Interviewer: What surface of the target does this binder cover?

Designer: A patch where helices meet strands on a YdhG-like domain-containing protein from Rhodopirellula. The 72-residue minibinder lays two helices across it. All structures and outcomes here are computed predictions, and none is confirmed by experiment.

Interviewer: The target sequence is: MQNDEKSADSLSDTSVAVHGLIHNVLSRCRSEIEEAGKANASIEWHRRLTGLGIGLTLWSMRSNSTKHRFGIVFKPNGNQMAVEMFKGGRVQPFDVFHLDDLNEEVIRSLITRLLVDAPFK

The starting binder is: SRHEREDAEKAIRLLEELVNEFAQDARRMSPQTRRHYISDIRLLIKYAKVMGIKGPRVRRLKRELEEAVRRV

Computed backbone of the complex, before any changes:
Amino acid sequence: MQNDEKSADSLSDTSVAVHGLIHNVLSRCRSEIEEAGKANASIEWHRRLTGLGIGLTLWSMRSNSTKHRFGIVFKPNGNQMAVEMFKGGRVQPFDVFHLDDLNEEVIRSLITRLLVDAPFK
Amino acid sequence: SRHEREDAEKAIRLLEELVNEFAQDARRMSPQTRRHYISDIRLLIKYAKVMGIKGPRVRRLKRELEEAVRRV
């Protein structure tokens, strides 16, 4: 009989691979956003009660005010990825994905939506 | 690159923070809270290897975690 401990180890390795995928895509998006002069961008870790998230935080090149920061956080939860968006400290749950459905195209589409909704253009 | 070094340093600082908190407070933590800290620390250790962070820094923190676990 297969053991849930073996499944837990596989899920842990999957979580590391997913964080790596997200970090790589966010890093490329950060470079593209900065090179286009659209915003300042930072990749940040977020401590949550359910585990670590990784996200992209954006703010205007014209303002140093932290209340104009907005962004997206990807937070693994079991075999799913919870996605949150935030604007000036207000956090909204945005979507939940199965890890199998997460890829660069999906992550980029979420970043595109974030940029369309940016409070500074 | 500069961004890669910044990202790596953020990950290492978070890892140090979690290990230090665990080492200082583990005996007072619930078993569930201890499991969460250990899980997060293990994730960051594995992620640091993916980021290419040098082994001696990561090995030291892993050793500190192991020592703290033994003291519980």
């Amino acid at each position: 009989m297969q053991n849930d401990e073996k499944s837990a180890d596989s899920l842990s390795d999957t979580s590391v691979a997913v964080h790596g995928l997200i970090h790589n895509v966010l890093s490329r998006c950060r470079s593209e956003i900065e090179e286009a002069g659209k915003a300042n961008a930072s990749i940040e870790w977020h401590r949550r009660l359910t585990g670590l998230g990784i996200g992209l935080t954006l703010w205007s090149m014209r303002s140093n005010s932290t209340k104009h920061r907005f962004g997206i956080v990807f937070k693994p939860n079991g075999n799913q990825m919870a996605v949150e968006m935030f604007k000036g400290g207000r956090v909204q749950p945005f979507d939940v994905f199965h890890l199998d459905d997460l890829n660069e195209e999906v992550i980029r589409s979420l970043i595109t939506r974030l940029l369309v909704d940016a409070p500074f253009k | 690159s500069r961004h890669e070094r910044e990202d790596a340093e953020k990950a290492i600082r978070l890892l140090e923070e979690l290990v230090n908190e665990f080492a200082q407070d583990a005996r007072r933590m619930s078993p569930q809270t201890r499991r969460h800290y250990i899980s997060d620390i293990r994730l960051l250790i594995k992620y640091a290897k993916v980021m290419g962070i040098k082994g001696p820094r990561v090995r030291r923190l892993k050793r500190e975690l192991e020592e703290a676990v033994r003291r519980v």

Each round compares a change with the parent sequence, the best binder so far. What does D7K do in the first helix?

Designer: It comes out far behind in the prediction. The binder's D7 forms a salt bridge with target R30, and both rests against and hydrogen-bonds to target H23. With lysine, the model cannot place the binder reliably, plausibly because a positive charge now faces the arginine.

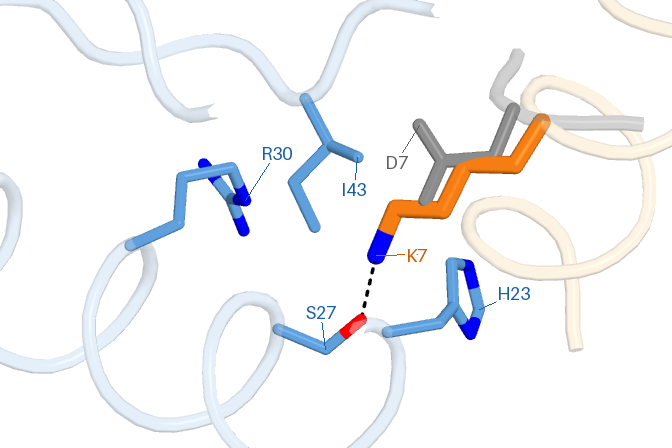
D7K near target H23, S27, R30 and I43, with the old side chain gray, the new one orange and target residues blue. Here and below, any dashes link polar atoms that lie close in one sampled model; the discussion ignores those that don't recur across predictions.

Interviewer: And E21Y, further along that helix?

Designer: By the model, it is less likely to bind. The glutamate pairs with target R47, whereas tyrosine finds no lasting partner. That arginine also leaves the binder's L14 and E17 for its Y37 and D40, an exchange that apparently does not compensate here.

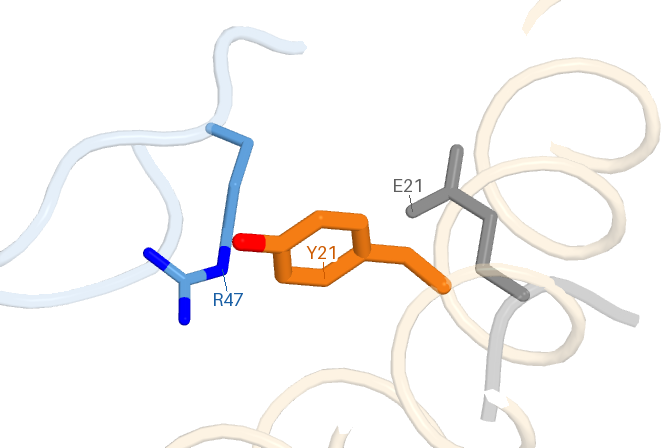
E21Y beside target R47.

Interviewer: What about D7N?

Designer: It falls far behind in the prediction, with no dependable placement on the target. Asparagine has nearly the shape of aspartate without the charge, which suggests that the attraction to target R30 matters.

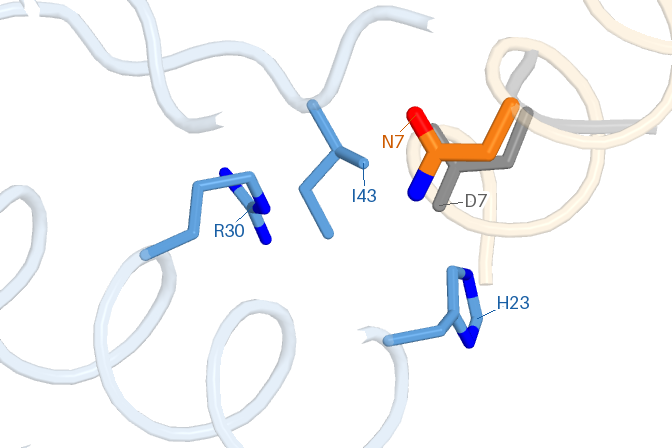
D7N with target H23, R30 and I43.

Interviewer: How does K10R fare, also in the first helix?

Designer: The model makes binding less likely. Lysine hydrogen-bonds to S42 and the backbone of I43 on a target strand, while arginine only grazes them. Binder D7 also stops resting against target H23. The charge is unchanged, so lysine's compact tip probably fits better.

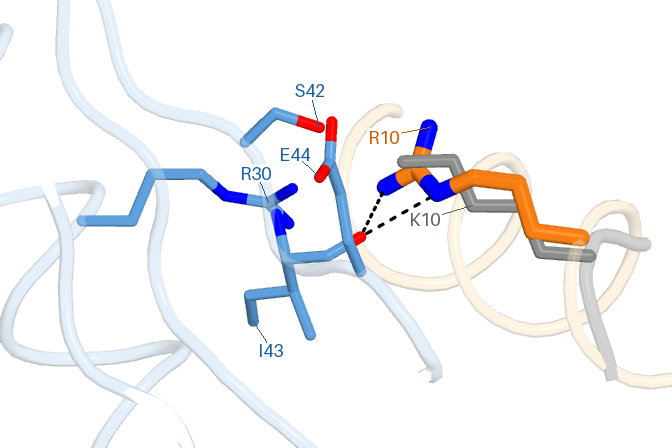
K10R with target R30, S42, I43 and E44.

Interviewer: What happens with D7T?

Designer: It comes out behind in the prediction. Threonine sits against target H23 and I43, but gives up the hydrogen bond to H23 and the salt bridge to R30. Binder H3 also shifts its hydrogen bond from target E34 to R30. Threonine's packing may explain why losing the charge costs less than with asparagine or lysine.

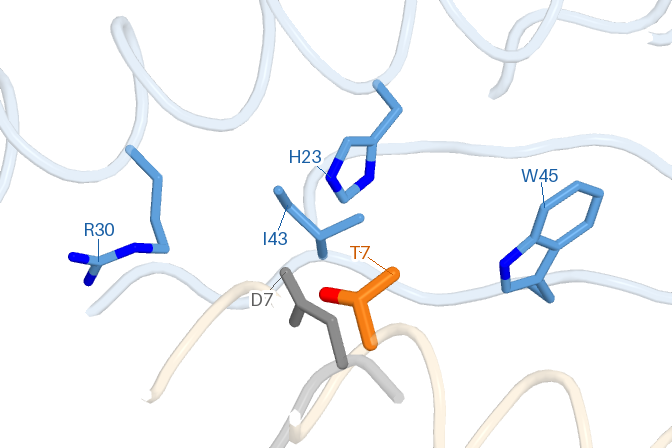
D7T among target H23, R30, I43 and W45.

Interviewer: And D40R, in the second helix?

Designer: The prediction is about level, so the parent sequence stays. Aspartate lies against target L52. Arginine instead touches target G51 and hydrogen-bonds to the backbone of R48, but brings its positive charge close to R47. Those gains and costs may cancel.

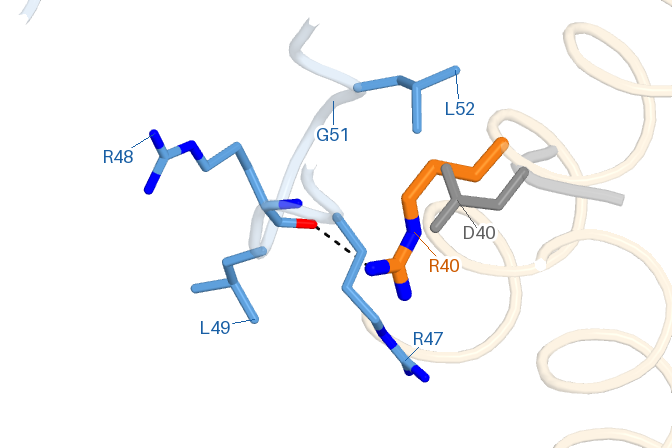
D40R with target R47, R48, L49, G51 and L52.

Interviewer: Back in the first helix, what does L18D do?

Designer: It leaves the design less likely to bind, by the model. Leucine leans on target R47, and aspartate replaces that contact with a salt bridge. An exposed charge pair may be worth less than nonpolar packing against the arginine's long side chain.

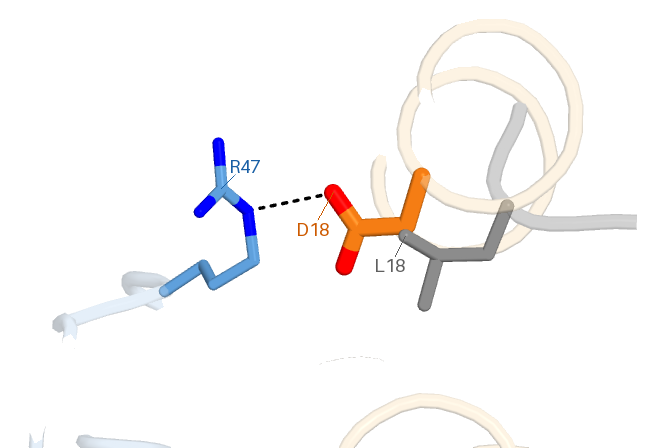
L18D beside target R47.

Interviewer: And L18M?

Designer: That also lands behind in the prediction. Methionine still meets target R47, and binder D7 gains a contact with target I43, so the contacts do not explain the drop. Methionine's greater flexibility is one possible cost.

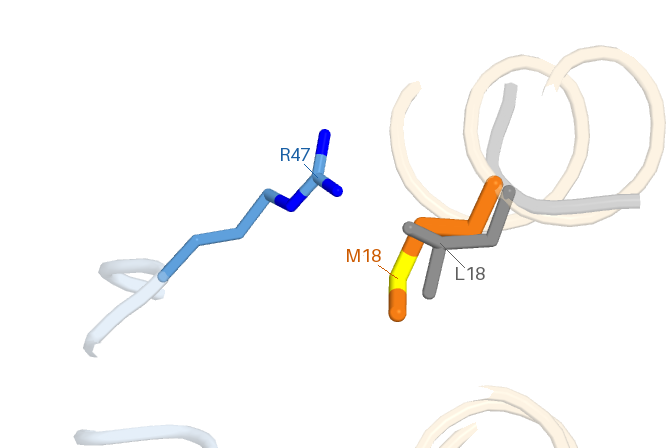
L18M beside target R47.

Interviewer: What comes of A11R, in the same helix?

Designer: It is much less likely to bind, according to the model. Alanine just brushes target W45, and with arginine there is no trustworthy arrangement of the complex. A long, charged side chain probably cannot be accommodated beside that ring.

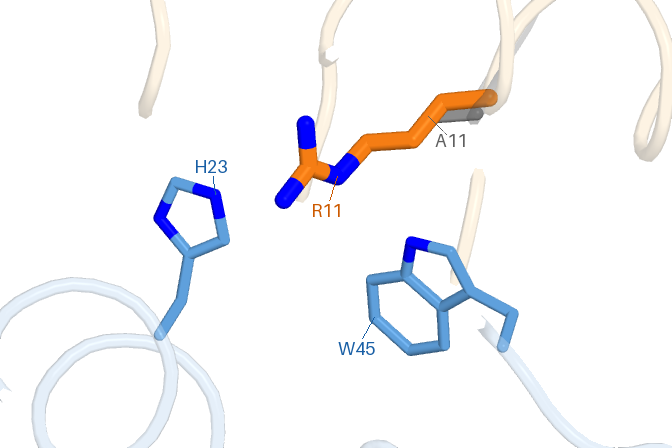
A11R with target H23 and W45.

Interviewer: How about L43E, in the second helix?

Designer: The prediction puts it behind. Leucine nestles against target V16, H19 and L52. Glutamate keeps the L52 contact and hydrogen-bonds to target S15 and H19, but loses V16, and the salt bridge from binder K46 to target D13 goes too. This patch seems to prefer nonpolar coverage to added hydrogen bonds.

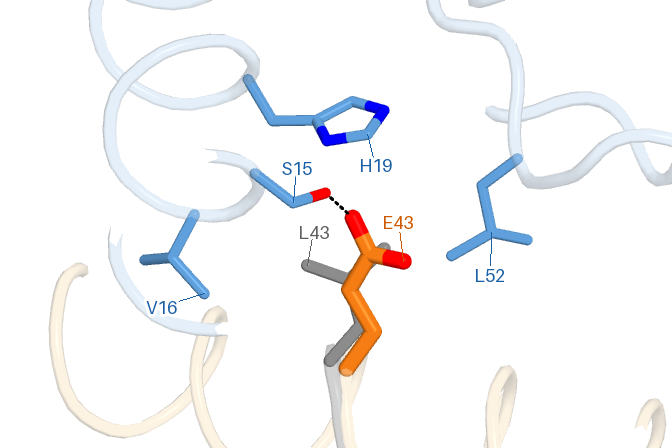
L43E among target S15, V16, H19 and L52.

Interviewer: What does E17R do, in the first helix?

Designer: It comes out ahead in the prediction and enters the parent sequence. Glutamate forms a salt bridge with target R47, while the new arginine has no stable target partner. R47 also leaves binder L14 and E21, settling against binder Y37 and pairing with D40. The charge reversal may steer it toward the second helix. A similar shift accompanies E21Y, though, so that alone cannot explain the gain.

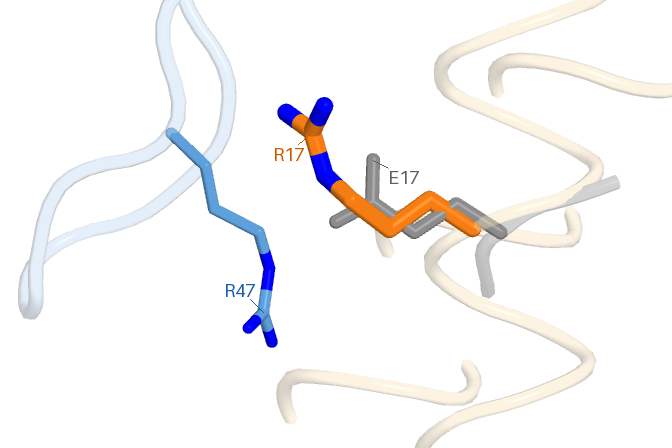
E17R beside target R47.

Interviewer: And H3F, near the start of that helix?

Designer: By the model, binding becomes far less likely. Both rings lie against target R30, but only histidine hydrogen-bonds to target E34. Phenylalanine has no polar side-chain atoms, which probably makes it a poor match for this charged stretch of target helix.

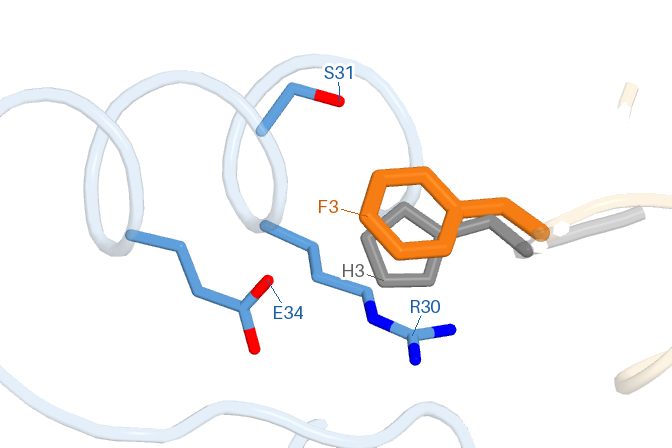
H3F with target R30, S31 and E34.

Interviewer: Where does D40G land?

Designer: Far behind in the prediction. In the current parent sequence, D40 pairs with target R47 and hydrogen-bonds to the backbone of target L52. Glycine loses both interactions and hardly reaches L52. It may also loosen the helix, whereas arginine, tolerated in the earlier parent sequence, suits helices and makes contacts of its own.

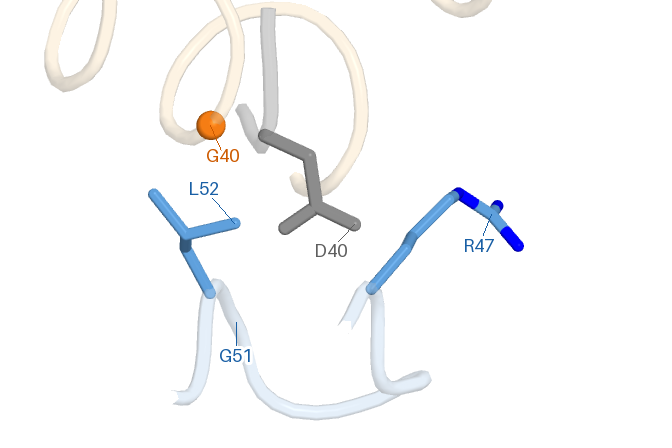
D40G with target R47, G51 and L52.

Interviewer: What about L43F?

Designer: The model rates it more likely to bind, and it is carried forward with E17R. Phenylalanine keeps leucine's contacts with target S15, V16, H19 and L52 and also reaches W45. Binder L44 now meets that tryptophan too, although binder Y47 loses its hydrogen bond to target H23. The larger ring appears to fill the space between the target's helix and strands more fully.

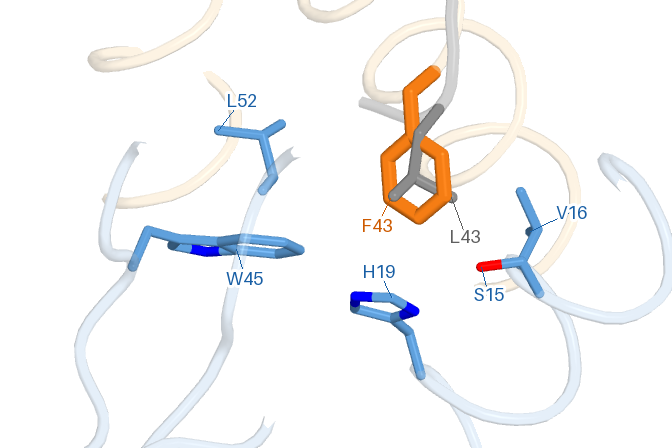
L43F among target S15, V16, H19, W45 and L52.

Interviewer: And H36Q, earlier in the second helix?

Designer: It is about as likely to bind, by the model, and is not kept. Like histidine, glutamine hydrogen-bonds to the backbone of target R48 and rests on the loop residue L49. Either side chain seems able to do this job.

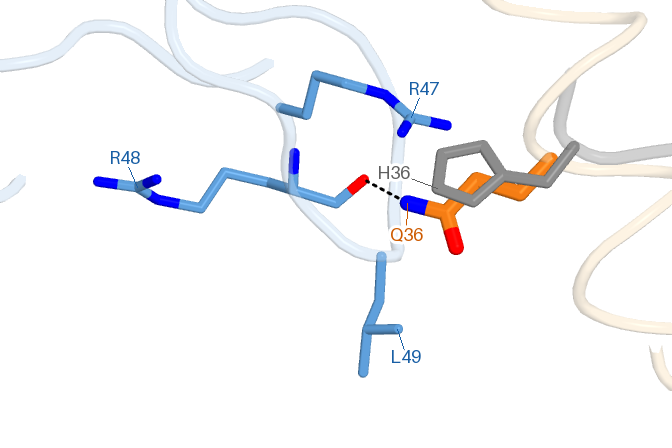
H36Q with target R47, R48 and L49.

Interviewer: How does L18Y fare?

Designer: It drops far behind in the prediction. Leucine lies against target R47, but with tyrosine the binder's position is too uncertain to read contacts from. Taken with the aspartate and methionine rounds, this suggests a need for leucine's particular size and nonpolar shape.

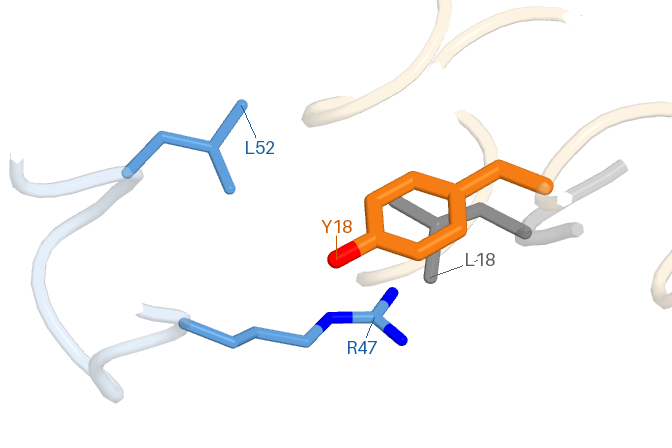
L18Y with target R47 and L52.

Interviewer: What does F43Q do?

Designer: Binding is much less likely, by the model. Glutamine only skims target S15, V16, H19 and L52 and misses W45, all of which phenylalanine covers. Binder K10 and H36 lose their hydrogen bonds to the target as well. As with glutamate, a polar side chain here seems to unsettle distant parts of the interface.

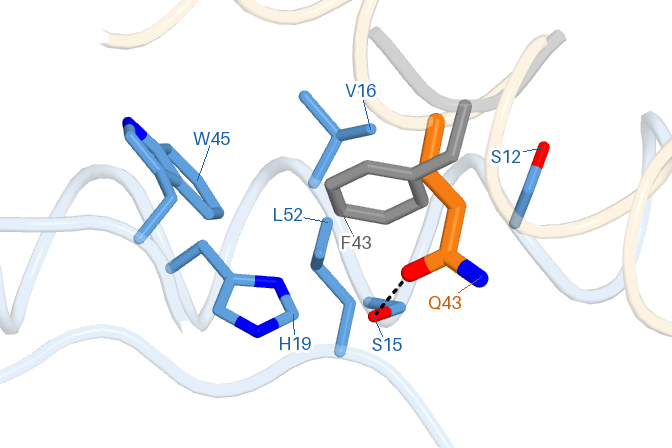
F43Q among target S12, S15, V16, H19, W45 and L52.

Interviewer: And A11V?

Designer: It moves ahead in the prediction and joins the parent sequence. Valine sits against target W45, which alanine scarcely reaches, and the other contacts hold. A small nonpolar addition probably fills a gap that cannot take arginine.

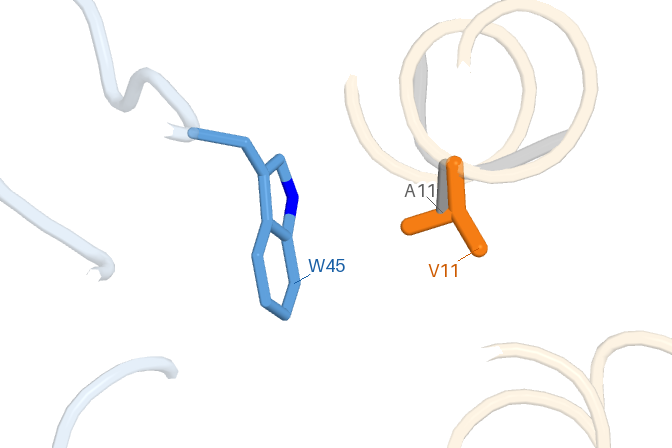
A11V beside target W45.

Interviewer: What happens with V50M, in the second helix?

Designer: It comes out roughly even in the prediction, so valine stays. Both side chains touch target V16, while binder M51 loses its contact with target H23. The extra length finds no new partner and seems to add little.

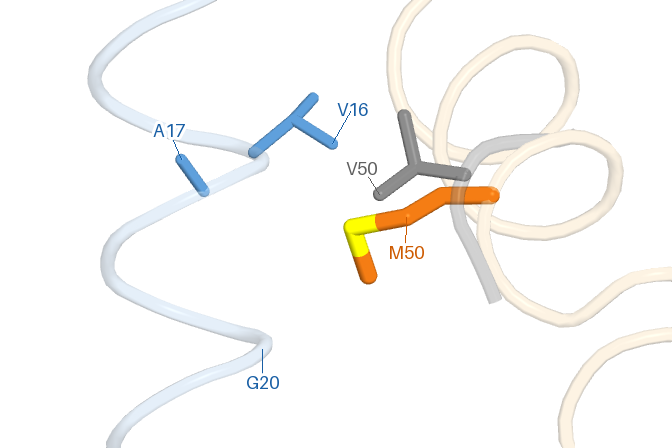
V50M with target V16, A17 and G20.

Interviewer: Which design is best overall?

Designer: The one carrying A11V, E17R and L43F, which comes out far ahead of the starting binder in the prediction and has a confidently modelled interface. Its sequence is: SRHEREDAEKVIRLLERLVNEFAQDARRMSPQTRRHYISDIRFLIKYAKVMGIKGPRVRRLKRELEEAVRRV

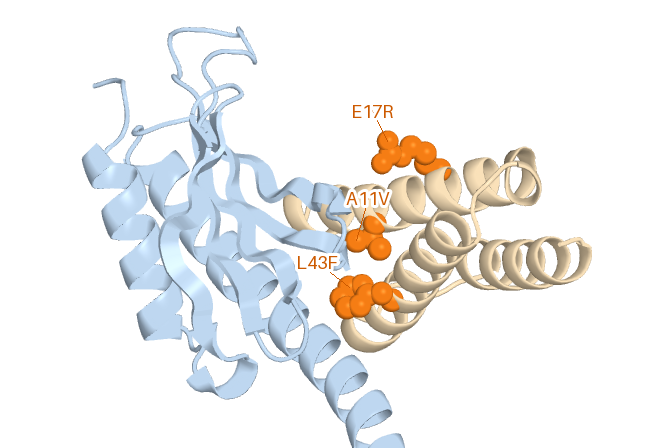
The whole final complex, with the target pale blue, the binder pale orange and the side chains from A11V, E17R and L43F as orange spheres.

Interviewer: So what does this target want from a binder?

Designer: The predictions favor a nonpolar center with closely fitted side chains. Binder F43 spans target S15, V16, H19, W45 and L52, with binder Y47 alongside. A small hydrophobic residue, binder V11, meets target W45, and binder L18 supports target R47.

Around that center, they favor specific polar partners: binder H3 for target E34, binder D7 for target H23 and R30, binder K10 for target S42 and the I43 backbone, and binder D40 for target R47. Charge matching is not a sufficient guide, since arginine is preferred to glutamate at binder position 17, while glutamate is preferred to tyrosine at 21 in the starting binder.

Binder positions 36 and 50 tolerate glutamine and methionine, respectively. The predictions argue against removing the negative charge at 7, putting phenylalanine at 3, arginine at 10 or 11 or glycine at 40, replacing leucine at 18, or making 43 polar.